The target is bacterial 6-carboxy-5,6,7,8-tetrahydropterin synthase.

Target sequence: MAGSGEGDRILNQRLFEVKVISSFAAAHNLKDFRGKCENLHGHNWKVEVVLRGESLESNGILVDFGEVKAATREALEEVDHKYLNELPFFSQNNPSSENVARFLFEKLSTKLNTGNRRLLSVSAWESADACATYMEF

Starting minibinder sequence: GSLDGFSPQDLQSAVDVVEVFVRPDGEPDLRALRREAANVKKDGLPRTADAIVALAYRRKREWEAAQ

Here is the predicted structure of the unmutated complex.
């Protein structure tokens, strides 16, 4: 066991990731530094949820995709078909893509983190080519 | 008509919001839209809120005519 990792260090690091993609639709407006509202917009947001771990369960998986999808859907119900600005979190945090990602991260980490795996990131895509990601190592 | 008095910006915002609050069968959710328009008004966008309500009712009439 001890000798196998020394001559082949790149191959000795074992990291597994699971990614689940989902979506929600919401309206928001951002406030400027004086608290004045910008124009109101609606978006279809793509959400990417990434978990990482070093070991697999006995059945050879890091985490069941169905479990991650179900937890993600439950978290998204808090924002889906909502005016984000009315939600308590977003009264104190401008509803930017960054804060949407952080909100979802905080909701999901309490459900999905175990001793063997952790939520790495949530990405929120407000368009096909722009996203913000919140990460915790 | 009832949409003639709104700026293009308010109308575009209203379109965006109404599309968020459409049921799977295409019917606009008027209760949700009225509630959220009230919240938009409290946030300082009263003309946008009025545009949302006006567009929501127009979309509802269109949906009903298509049944």
């Amino acid at each position: 066991m001890a000798g196998s990792g020394e001559g082949d260090r790149i191959l000795n690091q074992r990291l597994f990731e699971v990614k689940v993609i989902s979506s929600f639709a919401a309206a928001h407006n951002l406030k400027d530094f004086r608290g004045k509202c910008e124009n109101l917009h609606g978006h279809n947001w793509k959400v990417e949820v990434v978990l990482r771990g070093e070991s697999l369960e006995s059945n050879g998986i890091l985490v069941d995709f169905g479990e991650v999808k179900a937890a993600t859907r439950e978290a998204l119900e808090e924002v889906d078909h909502k005016y984000l600005n009315e939600l308590p979190f977003f009264s104190q945090n401008n509803p930017s893509s960054e804060n949407v990602a952080r909100f979802l991260f905080e909701k999901l980490s309490t459900k999905l983190n175990t001793g063997n795996r952790r939520l790495l990131s949530v990405s929120a895509w407000e368009s096909a080519d722009a996203c913000a990601t919140y990460m915790e190592f | 008509g009832s949409l003639d008095g709104f700026s293009p910006q308010d109308l575009q915002s209203a379109v965006d919001v109404v599309e968020v609050f459409v049921r799977p069968d295409g019917e606009p959710d008027l209760r949700a839209l009225r509630r959220e328009a009230a919240n938009v008004k409290k946030d300082g966008l009263p003309r946008t809120a009025d545009a949302i309500v006006a567009l929501a009712y127009r979309r509802k009439r269109e949906w009903e005519a298509a049944q």

However plausible, the structures and binding effects described here are computed predictions, not measurements.

D16→E/D43→N is predicted to bind much better than the starting design, which has no reliable pose. In binder helix 1, E16 lies against target H41 and G42, hydrogen-bonding to the histidine and the glycine backbone. In helix 2, N43 hydrogen-bonds to target Y83 and E86. Longer reach at 16 and less negative charge at 43 may both help. This mutant becomes the working design.

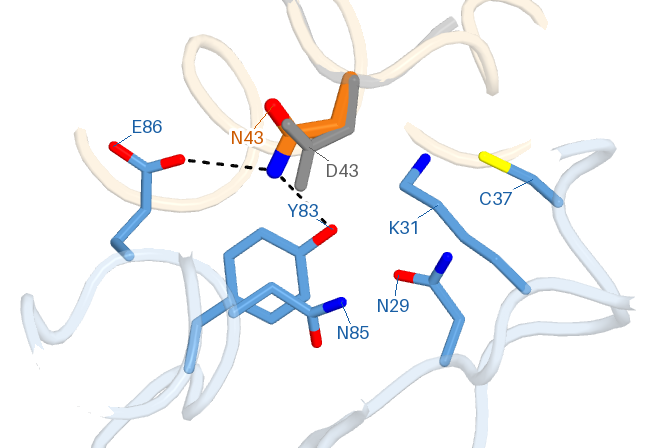
D43→N near target Y83 and E86, with the old side chain gray, the new one orange and target residues blue. The close-ups each come from a single predicted structure, whose polar contacts are dashed; the text follows the consensus of the predictions, so the two can differ.

With E36→D/K42→R, both in helix 2, predicted binding is much weaker. Binder D36 still touches target Y83 but brings its charge close to E86, while R42 loses the lysine's salt bridge to that glutamate. Binder N39 gains a hydrogen bond to target E86, apparently too little to compensate, and binder N43 loses its hydrogen bonds.

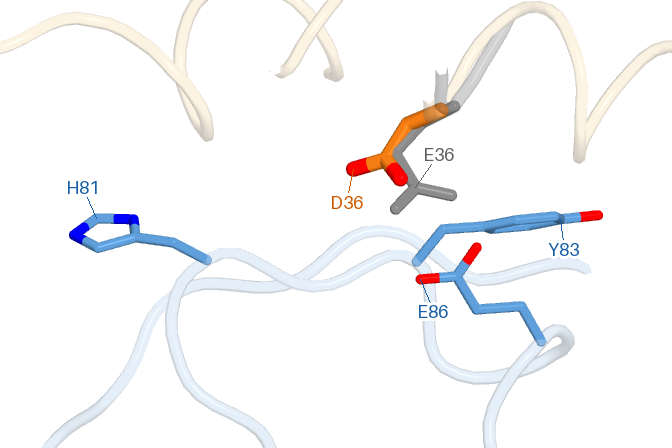
E36→D beside target H81, Y83 and E86.

Q9→D/F21→E/N39→M is predicted to be severely damaging, leaving no dependable pose. Previously, binder Q9 hydrogen-bonded to target N39, loop residue F21 rested on target H81 and K82, and binder N39 met target Y83 and E86. Trading an aromatic ring for a charge may be costly, but its share cannot be separated.

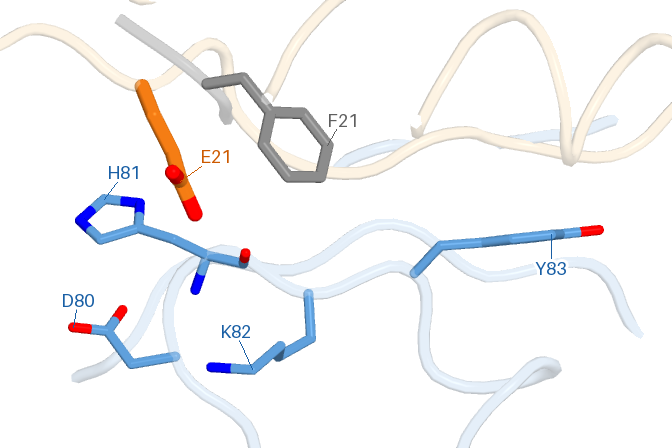
F21→E overlaid on the working design's pose, near target H81 and K82.

S2→N/N39→L is predicted to bind worse. Binder loop position 2 makes no lasting contact before or after, and L39 sits against target Y83 and E86 as the asparagine did. Binder N43 trades its hydrogen bond to target E86 for one to K31. These shifts do not clearly explain the decline.

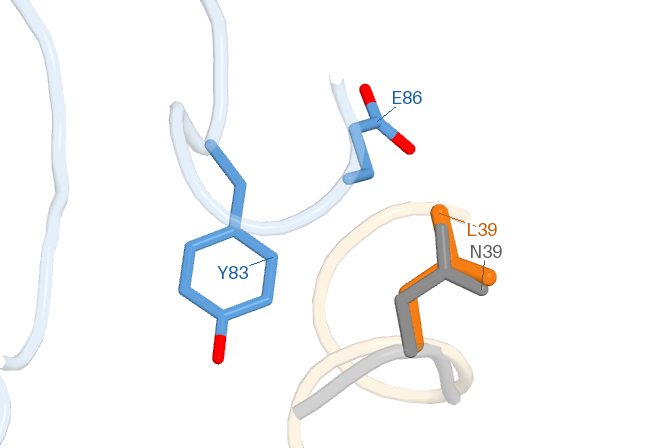
Binder N39→L next to target Y83 and E86.

Q9→V/N39→E is predicted to be deleterious. Valine loses the hydrogen bond to target N39 and only grazes it. Binder E39 and E36 both sit near target E86, suggesting repulsion among the acids, and binder N43 switches a hydrogen bond from target E86 to N29.

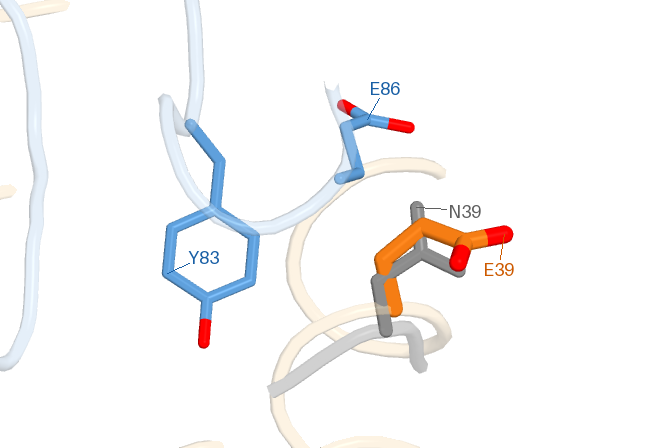
Binder N39→E with target Y83 and E86.

For S13→I/E16→S, predicted binding is far weaker, and no trustworthy pose emerges. Isoleucine lacks the hydroxyl with which binder S13 can bond to the target L40 backbone, and serine is probably too short to replace E16 at target H41 and G42. Either loss could unseat helix 1.

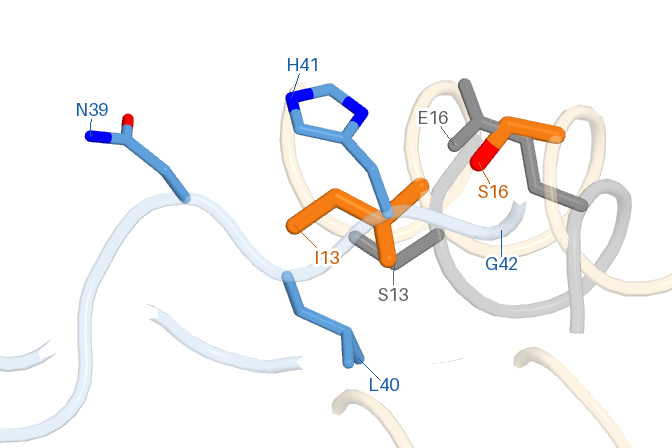
S13→I and E16→S along target L40, H41 and G42.

E36→T/N39→L is predicted to be advantageous and is carried forward. Binder T36 keeps contact with target Y83, and L39 with Y83 and E86. Target E86 gains a salt bridge from binder R35 while losing its hydrogen bond from N43. Since N39→L fared worse alongside S2→N, removing the acid at 36 is a plausible cause, though neither mutant isolates it.

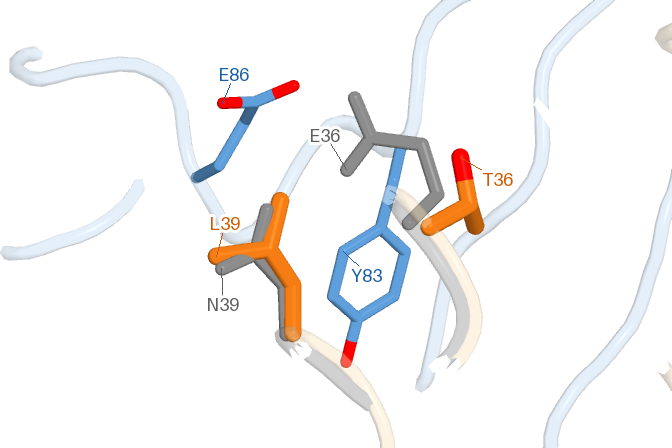
Binder E36→T and N39→L facing target Y83 and E86.

E16→D/F21→Y/L39→V is predicted to bind worse than this new working design. Binder D16 still hydrogen-bonds to target H41 but no longer reaches G42, suggesting that length matters. Binder Y21 touches target A26, A27 and H81 and bonds to the K82 backbone. V39 keeps the leucine's partners, although binder N43 loses its hydrogen bond to target Y83.

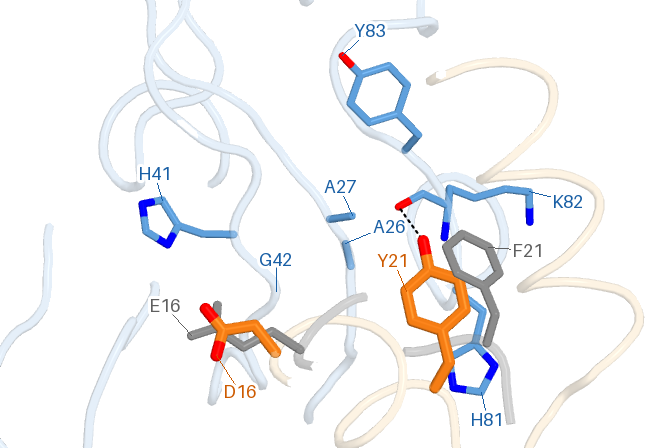
E16→D and F21→Y among target A26, A27, H41, G42, H81 and K82.

E16→K/L39→H is predicted to be highly deleterious, and the binder cannot be placed with confidence. Lysine reverses the charge that faced target H41 and G42, while histidine puts a polar ring where leucine met target Y83 and E86. Losing the hydrogen-bond acceptor at 16 is a likely contributor.

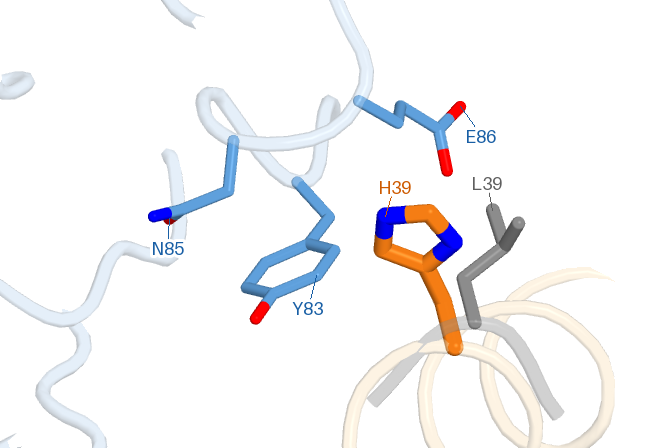
L39→H near target Y83, N85 and E86.

L39→R/L45→K makes predicted binding much weaker. Binder R39 adds a salt bridge to target E86. In the binder loop, L45 lay against target N29 and C37, whereas K45 touches C37 and N39 and bonds to the E38 backbone. These contacts do not explain the drop, though replacing leucines with charges may carry a desolvation cost.

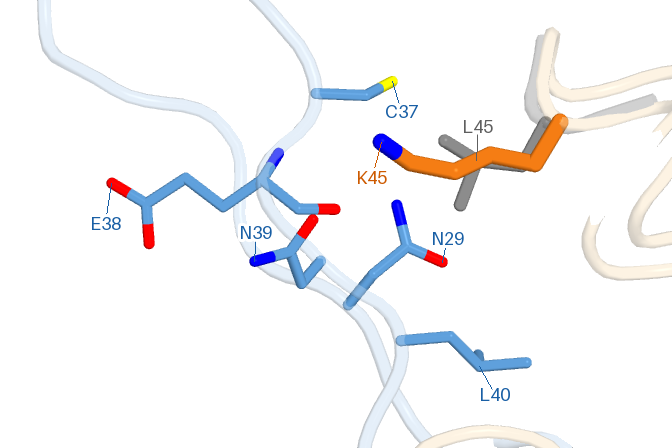
L45→K beside target N29, C37, E38 and N39.

Q9→R/L45→K is predicted to bind far worse. Binder R9 adds a hydrogen bond to target N39, but K45 loses hold of target N29 and C37. Packing also loosens between binder E16, V17 and F21 and target G42, A27 and K82, respectively. Its recurrence makes lysine at 45 a suspect, though it never appears alone.

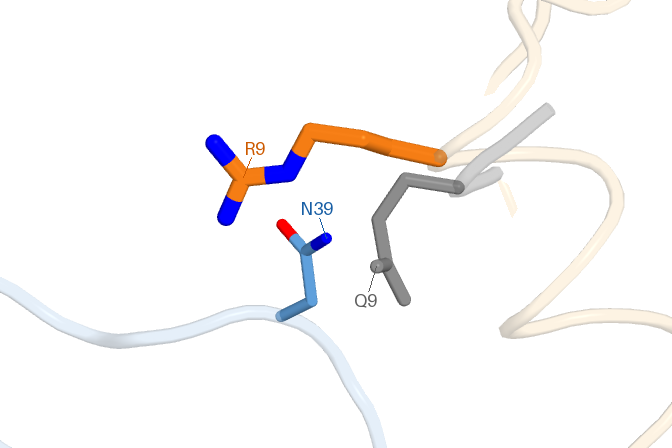
Q9→R next to target N39.

E16→Y/V40→W is predicted to be very damaging, with no credible pose. Binder V40, in helix 2, nestled against target L40 and Y83, where tryptophan may not fit. Tyrosine meanwhile removes the carboxylate that engaged target H41 and G42.

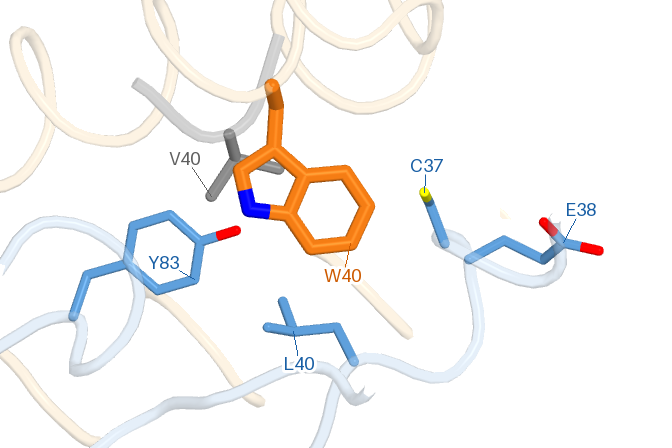
Binder V40→W among target C37, E38, L40 and Y83.

Predicted binding is weaker for S13→V/R35→V. Binder V13 still touches target L40 but loses the bond to its backbone, and V35 gives up the salt bridge to target E86. Binder Q9 and E16 also lose packing. A new backbone hydrogen bond from binder V22 to target H81 seems insufficient to offset this.

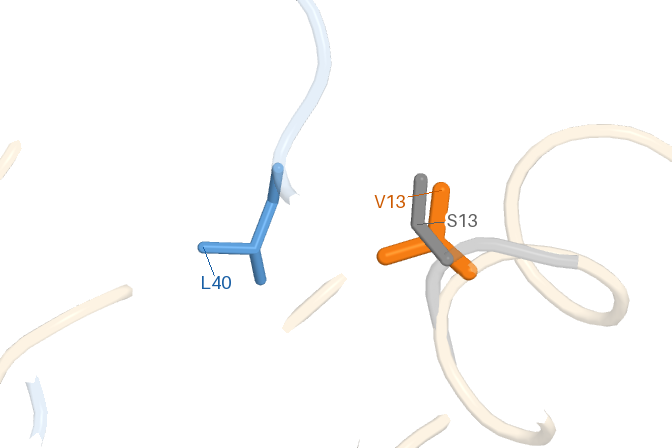
S13→V against target L40.

Q9→E/P46→S/T48→V is predicted to be beneficial and becomes the working design. Binder E9 hydrogen-bonds to target N39, which Q9 merely touched in the preceding working design. In helix 3, position 46 stays off the target, while V48 offers target L40 a more hydrophobic surface than threonine. The changes at 9 and 48 may outweigh lost packing of binder E16 with target H41 and binder T36 with target Y83.

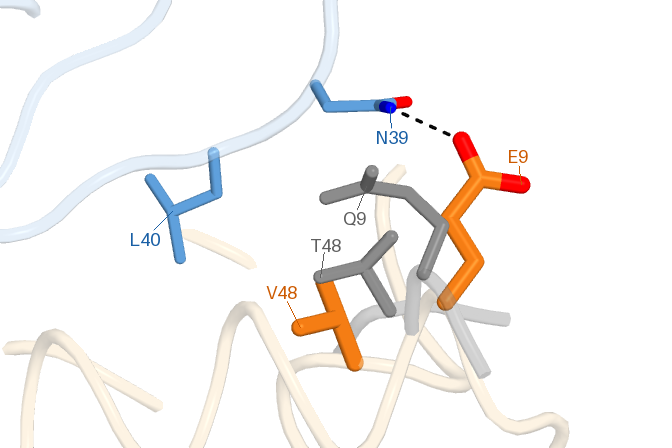
Q9→E and T48→V near target N39 and L40.

E9→H/E16→H/L45→F is predicted to bind worse. Binder H9 preserves the hydrogen bond to target N39, and F45 meets target N29 and C37 more fully than leucine did. Binder H16, however, only brushes target H41 and G42, so the lost glutamate hydrogen bonds are the likeliest explanation.

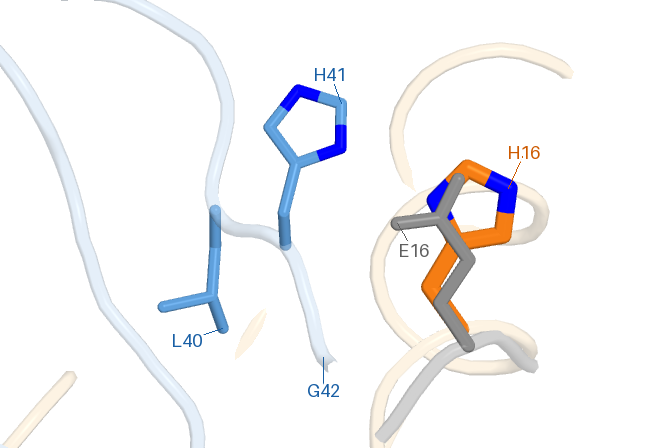
E16→H beside target L40, H41 and G42.

With V20→T/I52→F, predicted binding is much weaker. Binder V20, in helix 1, fitted against target A25, G42, H43 and N44, whereas the more polar threonine meets only A25 and A26. In helix 3, F52 makes fuller contact with target L40, but binder S13 loses its packing there and binder F21 leaves target A26 and A27. Either polarity or bulk could be displacing helix 1.

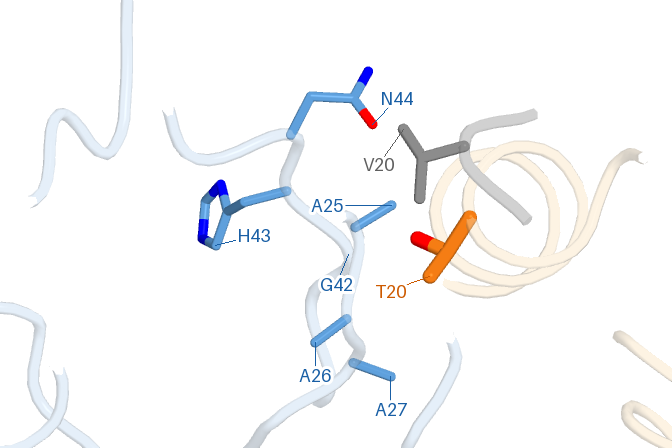
V20→T among target A25, A26, G42, H43 and N44.

E16→R/R35→N/N43→I is predicted to be strongly deleterious. Binder R16 disengages from target H41 and G42, N35 loses the salt bridge to target E86, and I43 skims target Y83 without the asparagine's hydrogen bond. Binder S13 and V48 also let go of target L40, suggesting a broader loosening.

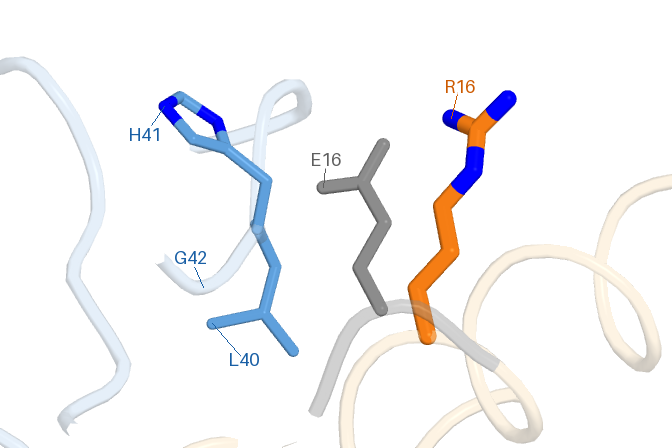
E16→R near target L40, H41 and G42.

The best design overall carries Q9→E/D16→E/E36→T/N39→L/D43→N/P46→S/T48→V. It has a confidently modelled interface and is predicted to bind far better than the start.

Final sequence: GSLDGFSPEDLQSAVEVVEVFVRPDGEPDLRALRRTAALVKKNGLSRVADAIVALAYRRKREWEAAQ

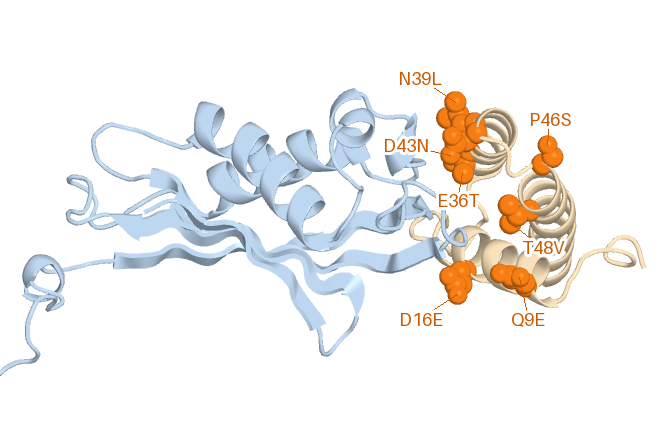
The final complex, with the target pale blue, the binder pale orange and side chains that differ from the start as orange spheres.

The predictions favor a binder whose helix 1 hydrogen-bonds along target N39 to G42, using a polar residue such as glutamate at 9 for N39, serine at 13 for the L40 backbone, and glutamate at 16 for H41 and G42. Hydrophobic binder residues V17, V20 and F21 cover the target strands around A25 to A27, while compact valines at 40 and 48 flank target L40. Binder D29 and the V22 backbone hydrogen-bond to target H81. For target Y83 and E86, the favored helix 2 offers arginine at 35, an uncharged residue at 36, leucine at 39 and asparagine at 43.

The predictions disfavor shorter, aromatic or basic replacements at binder position 16, loss of the hydroxyl at 13, and acids near target E86. They also argue against polarity at 20, charge at 21, 39 or 45, and large rings at 40 or 52. Because every mutant combines mutations, each single-position preference remains an inference.